The binder covered a largely helical surface of cytochrome c', where small glycines and alanines lay among hydrophobic and charged side chains.

Target sequence: QFAKPEDAVKYRQSALTLMASHFGRMTPVVKGQAPYDAAQIKANVEVLKTLSALPWAAFGPGTEGGDARPEIWSDAASFKQKQQAFQDNIVKLSAAADAGDLDKLRAAFGDVGASCKACHDAYRKKK

The starting minibinder, 81 residues long: MSEEEKRRLIEEGRRILKEKFPEEYKTFKPGEIFNYESEGFRNELGNPPAFLFTEDNIYVFYVDEEGRVVDVDVIKPEDLQ

The two are predicted to dock like this:
């Protein structure tokens, strides 16, 4: 539980920033621009999976603010569906990383990326 | 999949990209990594994606049961932030 709404905003923004870093650093590997090291990818995805559970409690009632659009709270069922799709795709990414299978990693990476974009398009303020 | 099927899907996706995302179309260069291994992700109409990984964007080509590209999306680097 957060003492103030601004603490929740800071927490979810920090969690999402860390998630973006750990997801984005795999981009050169899935694009074939960097070598695939299965152990490194597995360790990184374990961190990403842990981080992926963190932001959602920081979107509770009364935590409007930051880059979050008000539809997160007014359309909560849809937001939760996008959250669940994202987390399901993280599970697929984790399974692909554990298997050491680059083709499955690429597919799951794409699925996670599409999930990130879908939520951002619906619920993040445009700059 | 065969190289001919890959080329056909990319060409179909490119036509929709031109109409739906004209700015991204201007800089589109087909990448060499085309991935169609998605097992459970589907759009609202149930179409699975094929992913084209390029130097810049990741392109999403939604493919119907007849093997045709029916919709396109673009994942930009900033979409992953």
């Amino acid at each position: 539980q957060f003492a103030k709404p601004e603490d929740a905003v800071k927490y979810r923004q920090s969690a999402l920033t860390l998630m973006a870093s750990h997801f984005g650093r795999m981009t050169p590997v899935v694009k074939g621009q960097a070598p695939y090291d299965a152990a490194q990818i597995k360790a990184n995805v374990e961190v990403l999976k842990t981080l992926s559970a963190l932001p959602w409690a920081a979107f509770g009632p009364g935590t409007e603010g930051g880059d979050a659009r008000p539809e997160i709270w007014s359309d909560a069922a849809s937001f939760k569906q996008k959250q669940q799709a994202f987390q399901d795709n993280i599970v697929k990414l984790s399974a692909a990383a554990d298997a050491g299978d680059l083709d499955k990693l690429r597919a799951a990476f794409g699925d996670v990326g599409a999930s990130c974009k879908a939520c951002h398009d619906a619920y993040r303020k445009k700059k | 999949m065969s190289e001919e099927e890959k080329r056909r899907l990319i060409e179909e996706g490119r036509r929709i990209l031109k109409e739906k995302f004209p700015e991204e179309y201007k800089t589109f260069k087909p990448g060499e990594i085309f991935n169609y291994e998605s097992e459970g992700f589907r759009n609202e109409l149930g179409n699975p994606p094929a992913f084209l990984f390029t130097e810049d964007n990741i392109y999403v080509f939604y493919v119907d049961e007849e093997g045709r590209v029916v919709d396109v999306d673009v994942i930009k680097p900033e979409d992953l932030q």

Every structure and every change in binding described here was computed, not measured.

At the start, the binder's sheet laid Phe51 over target Gly110 and Asp111, Ile58 against target Phe109, and Ile75 over target Gly113 and Ala114. Binder Phe53 met target Val30, Lys31 and Arg106, while the binder's tail reached target Phe23 and Arg124. Each round edited the current lead, initially this design, and was judged against it.

Round 1 paired p.Phe41Tyr with p.Thr54Glu. When the binder took these on, its predicted engagement with the target was impaired. In a binder loop, Phe41 had rested against target Asp111 and Ala114; tyrosine kept Ala114, reached target Ala118 and made a backbone hydrogen bond to Asp111. Binder position 54 only grazed target Lys31 in either form. Despite gains elsewhere, binder Asn35 and Asp56 lost hydrogen bonds to target Asp103 and Lys31, respectively, which may have tipped the balance.

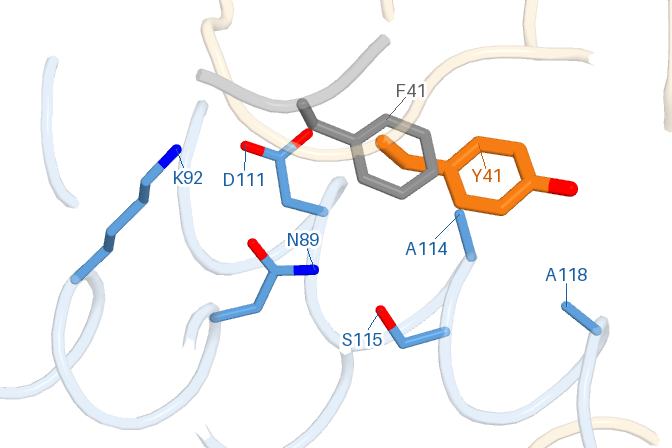
The p.Phe41Tyr edit near target Asp111, Ala114 and Ala118, with the old side chain gray, the new one orange and target residues blue. Dashes in these pictures mark polar contacts in a single prediction; the text counts only contacts that most of the models share.

Round 2 made p.Val74Tyr and p.Ile75Val in the fourth strand. Once the binder carried them, its modelled affinity fell. Binder position 74 remained at the fringe of target Lys117. Shortening binder Ile75 kept the contact with target Gly113 but traded Ala114 for Lys117, perhaps covering that small-residue patch less well.

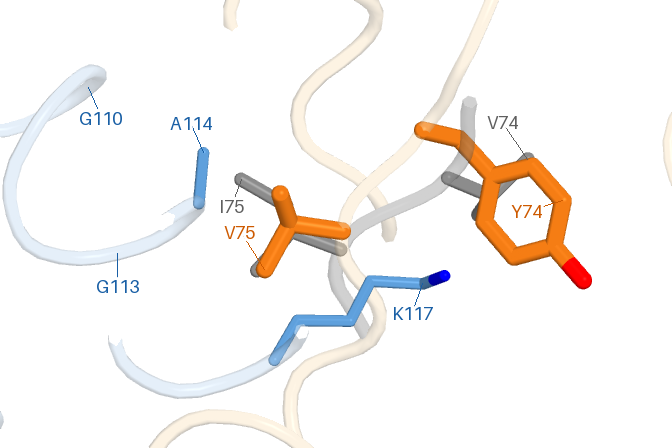
The p.Val74Tyr and p.Ile75Val edits beside target Gly113, Ala114 and Lys117.

In round 3, the variant with p.Phe51Ser and p.Ile58Val behaved as a severely compromised binder in the predictions. It could not be placed reliably on the target. Both edits removed hydrophobic bulk that had covered target Phe109, Gly110 and Asp111, plausibly hollowing out the middle of the interface.

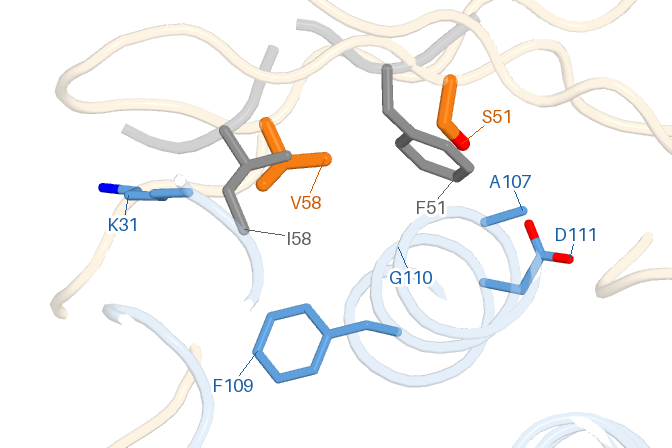
The p.Phe51Ser and p.Ile58Val edits with target Phe109, Gly110 and Asp111.

Round 4 combined p.Ile33Thr, p.Gly40Asp and p.Asp79Glu, all in loops. This variant's computed affinity appeared far lower than the current lead's, and no dependable binding arrangement emerged. Previously, binder Ile33 had leaned on target Lys31 and Arg106, binder Gly40 had skimmed target Lys92, and binder Asp79 had met target Lys117. Lost hydrophobic contact or lost glycine flexibility could have mattered, but the edits were not separated.

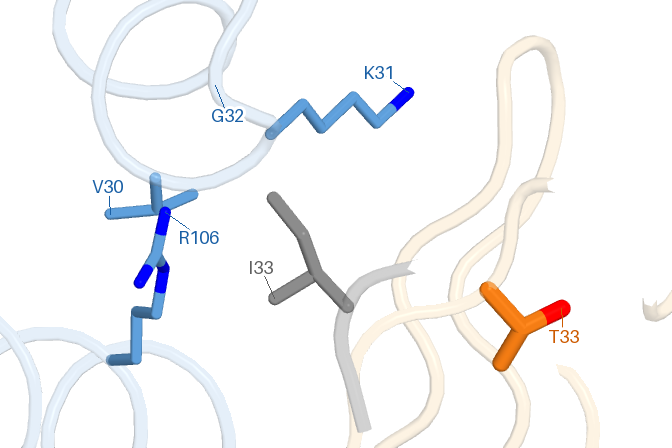
The p.Ile33Thr edit near target Lys31 and Arg106, with the variant laid onto the earlier design's pose.

With p.Phe41Gln, in round 5, the binder ranked above the current lead in predicted binding. Glutamine gave up the ring's contact with target Ala114, stayed against target Asp111 and added a backbone hydrogen bond to it. Binder Phe51 also reached target Ala107. Since tyrosine had made such a bond too, the benefit may have lain in fitting a slimmer, polar side chain beside the acid. The edit was carried forward.

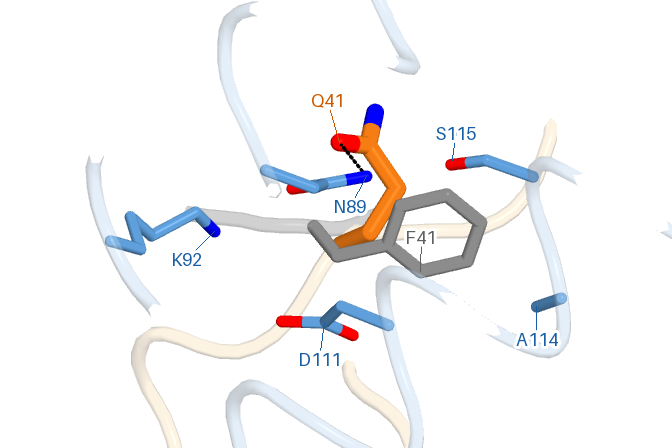
The p.Phe41Gln edit among target Asn89, Asp111, Ala114 and Ser115.

What p.Phe34Leu and p.Leu45Asp did to predicted binding in round 6 was strengthen it. Neither loop position held a lasting contact with the target before or after, so the contacts did not explain the gain. Both edits joined the current lead.

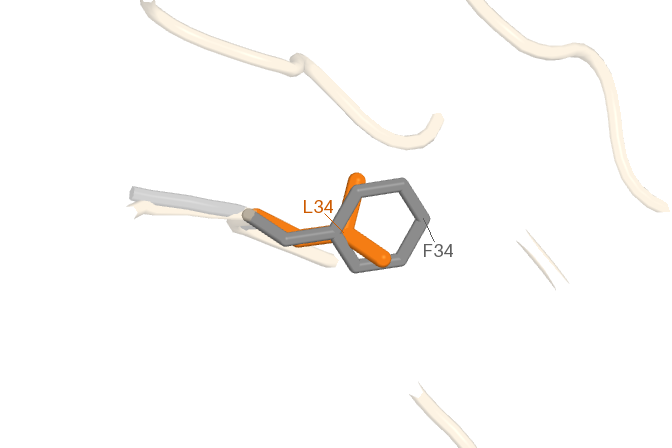
The p.Phe34Leu edit, with no target residue close enough to be drawn.

Round 7 brought p.Phe51Ala, p.Ile58Leu and p.Asp73Ser. When the binder took these on, its modelled engagement was greatly impaired and its placement became uncertain. Alanine removed the ring lying across target Ala107, Gly110 and Asp111, leucine reshaped the side chain facing target Phe109, and serine removed the charge that had paired with target Lys117. The resemblance to round 3 suggested a need for bulk at binder position 51, without isolating it.

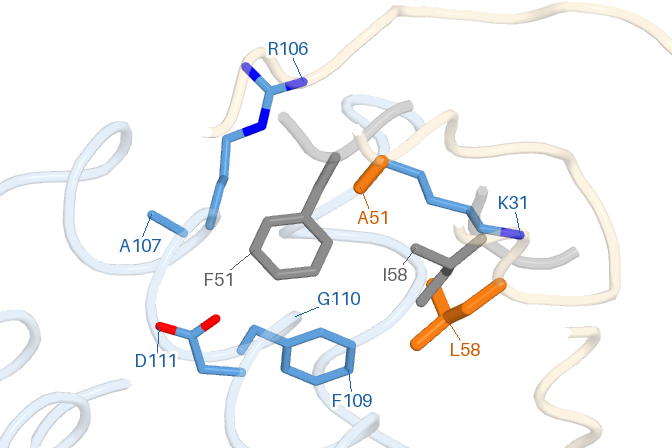
The p.Phe51Ala and p.Ile58Leu edits with target Ala107, Phe109, Gly110 and Asp111.

Round 8 introduced p.Asn35Tyr and p.Glu78Trp. With the binder carrying both, its expected affinity fell sharply. In the first strand, binder Asn35 had hydrogen-bonded to the backbone of target Asp103 and Ala107; tyrosine merely brushed Asp103, perhaps being too large to settle there. Binder Trp78 turned a glancing approach to target Arg124 into close contact and a backbone hydrogen bond, which apparently did not compensate.

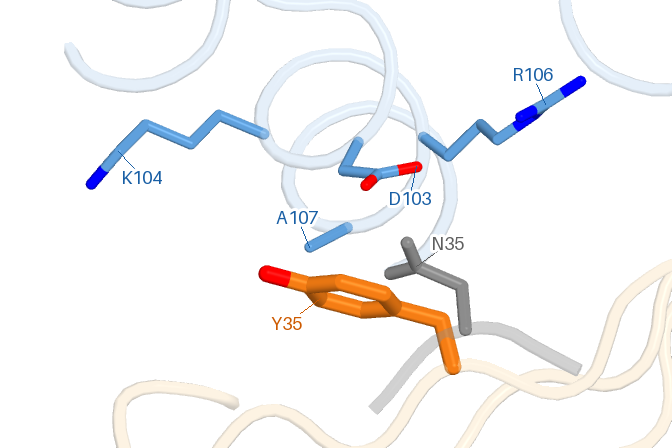
The p.Asn35Tyr edit beside target Asp103, Arg106 and Ala107.

In round 9, variant p.Phe53Leu behaved as a much poorer binder in the predictions. From the second strand, the ring had spanned target Val30, Lys31 and Arg106, whereas leucine reached only Arg106. Binder Glu55 also lost its backbone hydrogen bond to target Lys31. This lone edit suggested that hydrophobicity was not enough: a broad ring was probably needed to bridge the valine and the carbon-rich stems of the basic residues.

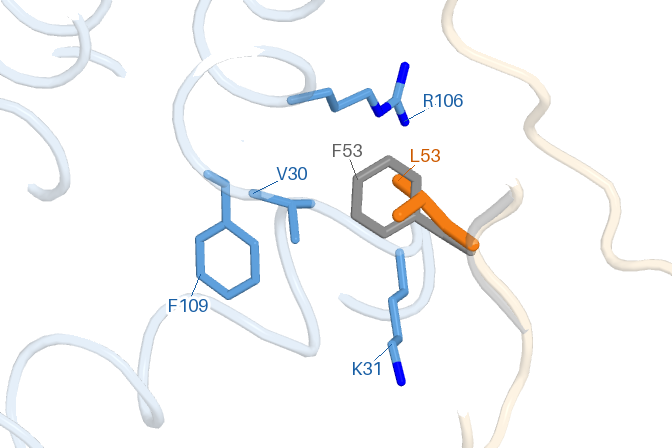
The p.Phe53Leu edit among target Val30, Lys31, Arg106 and Phe109.

With p.Asn35Leu, p.Phe51Tyr and p.Val74Ile, in round 10, the binder ranked above the current lead in computed binding. Binder Tyr51 still covered target Gly110 and Asp111 and now hydrogen-bonded to the latter's backbone and side chain. Binder Leu35 lost asparagine's hydrogen bonds but lay against target Asp103 and Arg106, while position 74 stayed peripheral. Binder Gln41 gained contact with target Ala114 and Ser115, and binder Glu39 a backbone hydrogen bond to target Lys92. Adding a hydroxyl while keeping the ring was a plausible contributor, though no edit was tested alone. All three were kept.

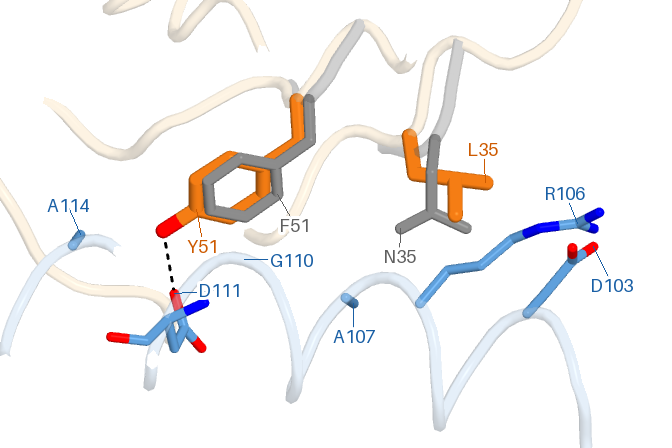
The p.Phe51Tyr and p.Asn35Leu edits with target Asp103, Arg106, Gly110 and Asp111.

What p.Ile75Lys did to modelled binding in round 11 was weaken it drastically, leaving no trustworthy complex. Isoleucine had covered target Gly113 and Ala114, which offered no partner for a charge. Lysine probably paid a penalty for burial there and may have been repelled by target Lys117.

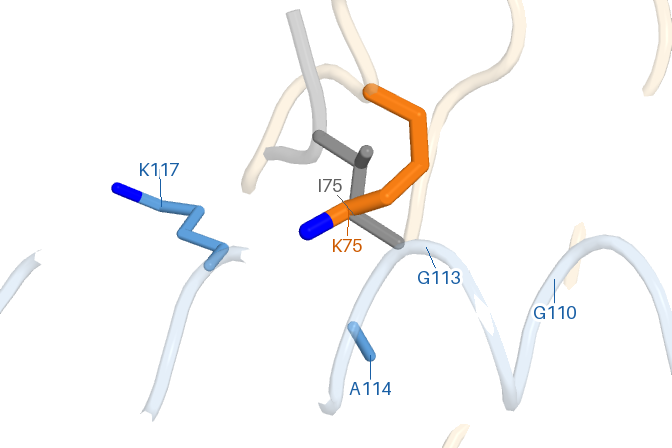
The p.Ile75Lys edit near target Gly113, Ala114 and Lys117.

Round 12 paired p.Gln41Val with p.Asp56Asn. When the binder took these on, its predicted engagement suffered. Binder Gln41 had by then been hydrogen-bonding to target Asn89 as well as Asp111 and touching target Ala114 and Ser115; the short, nonpolar valine retained only Ala114. Binder Asn56 lost the backbone hydrogen bond that aspartate had made to target Lys31. New bonds elsewhere seemingly failed to offset these losses.

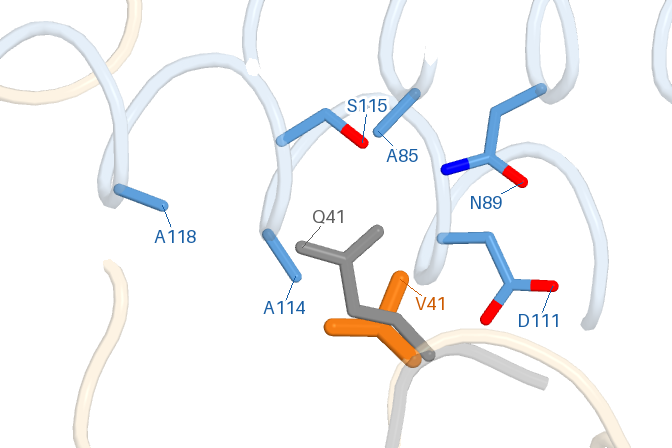
The p.Gln41Val edit among target Asn89, Asp111, Ala114 and Ser115.

Round 13 made p.Gly31Asp and p.Glu32Pro. Once the binder carried them, its computed affinity rose. Neither loop position steadily touched the target in either form, but their neighbours rearranged. Binder Leu34 met target Lys31, and binder Tyr36 met target Asp103 and hydrogen-bonded to target Arg106, while binder Ile33 and Leu35 lost contacts. Removing glycine and adding proline both restrict a backbone, so the gain may have come from reshaping the loop. Both edits were retained.

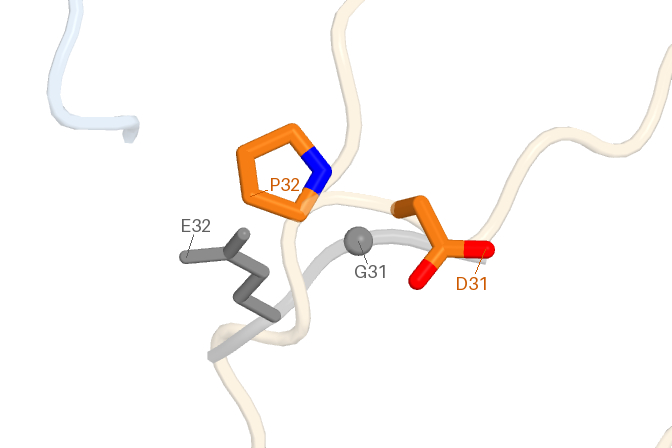
The p.Gly31Asp and p.Glu32Pro edits, with no target residue near enough to be drawn.

In round 14, the variant with p.Gly40Pro and p.Tyr51Met behaved as a badly compromised binder in the modelling, with no reliable position on the target. Methionine lacked the flat ring and hydroxyl of binder Tyr51, which had covered and hydrogen-bonded to target Gly110 and Asp111. Proline may also have distorted the loop where glycine had skimmed target Lys92 and Asp111.

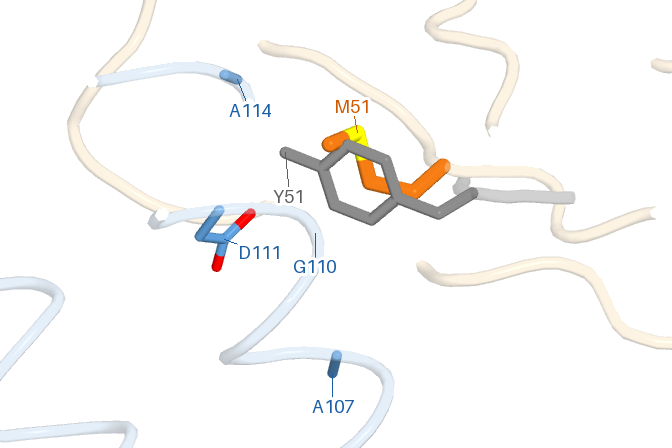
The p.Tyr51Met edit with target Ala107, Gly110, Asp111 and Ala114.

Round 15 combined p.Asp56Trp and p.Leu80Phe. The variant's predicted affinity seemed lower than the current lead's. Binder Trp56 preserved the backbone hydrogen bond to target Lys31, and binder Phe80 added target Gly24 and Phe109 to leucine's contacts with target Phe23 and Gly113. Further contacts appeared along the tail, so the contacts did not account for the decline.

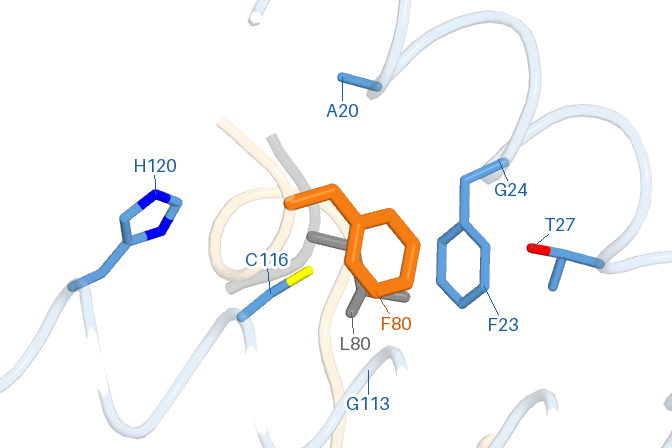
The p.Leu80Phe edit near target Phe23, Gly24 and Gly113.

With p.Leu34Ala and p.Gln81Ser, in round 16, the binder ranked below the current lead in expected binding. Alanine lost leucine's hold on target Lys31 and Arg106, and binder Tyr36 lost contact with target Ala107. At the binder's terminus, serine only grazed target Ala20 and Arg124, losing the backbone hydrogen bond to the latter. Either shortening could have been responsible.

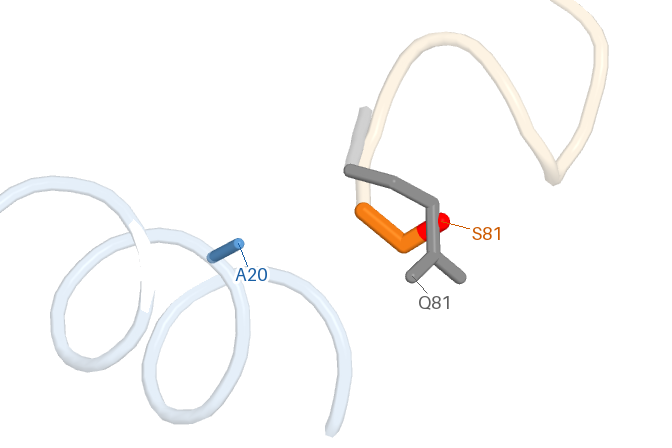
The p.Gln81Ser edit beside target Ala20.

What p.Asp73Phe and p.Leu80Gln did to predicted binding in round 17 was weaken it greatly. Binder Phe73 touched target Lys117 but could not replace aspartate's salt bridge. Binder Gln80 stayed against target Phe23, exchanged target Gly113 for Cys116 and made a backbone hydrogen bond to target His120. The binder shifted as a whole, and its Tyr36 lost the bond to target Arg106. Both the missing charge pair and a polar group beside a hydrophobic ring were plausible costs.

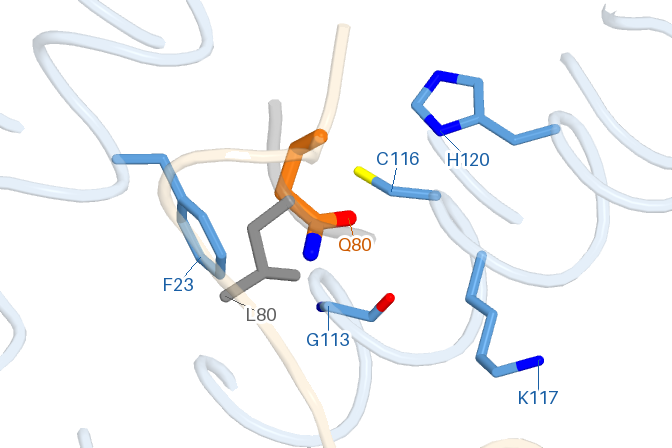
The p.Leu80Gln edit among target Phe23, Gly113, Cys116 and His120.

The best design overall was the lead from round 13, which ranked far above the start in predicted binding and had a confidently modelled interface. It carried p.Gly31Asp, p.Glu32Pro, p.Phe34Leu, p.Asn35Leu, p.Phe41Gln, p.Leu45Asp, p.Phe51Tyr and p.Val74Ile.

Its sequence: MSEEEKRRLIEEGRRILKEKFPEEYKTFKPDPILLYESEGQRNEDGNPPAYLFTEDNIYVFYVDEEGRVVDVDIIKPEDLQ

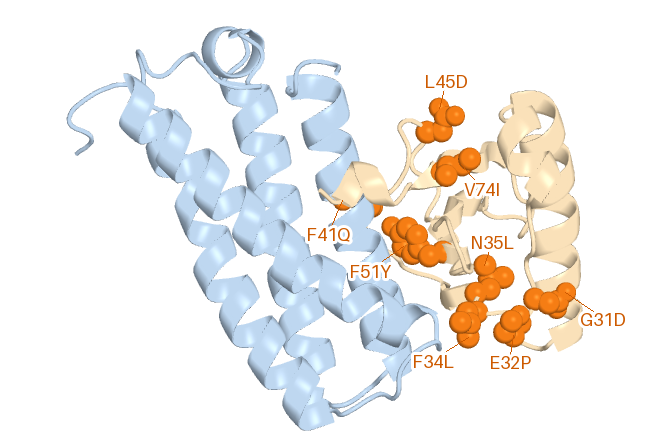
The whole final complex, with the target pale blue, the binder pale orange and side chains that differ from the start as orange spheres.

The predictions favored an aromatic centre with polar contacts around it. The clearest requirements, each tested alone, were phenylalanine over leucine at binder position 53, against target Val30, Lys31, Arg106 and Phe109; isoleucine over lysine at binder position 75, against target Ala114; and glutamine over phenylalanine at binder position 41, beside target Asn89 and Asp111. Combined edits pointed to a ring at binder position 51, preferably tyrosine, to cover target Gly110 and hydrogen-bond to Asp111.

Around that centre, the favored design set binder Ile58 against target Phe109, binder Leu80 against target Phe23, and binder Asp73 in a salt bridge with target Lys117. Binder Leu34 and Tyr36 lay against target Arg106, binder Ser38 hydrogen-bonded to target Asp111, and the binder loop from Thr54 to Asp56 held target Lys31 through backbone hydrogen bonds.

The predictions disfavored shrinking the central rings or putting a positive charge over target Gly113 and Ala114. Variants that replaced binder Gly40, Asp56, Asp73 or Leu80, or put tyrosine at position 35, also fared worse, though always alongside other edits. Extra bulk and extra contacts were no guarantee of better predicted binding, whereas loop edits that did not themselves touch the target could improve it.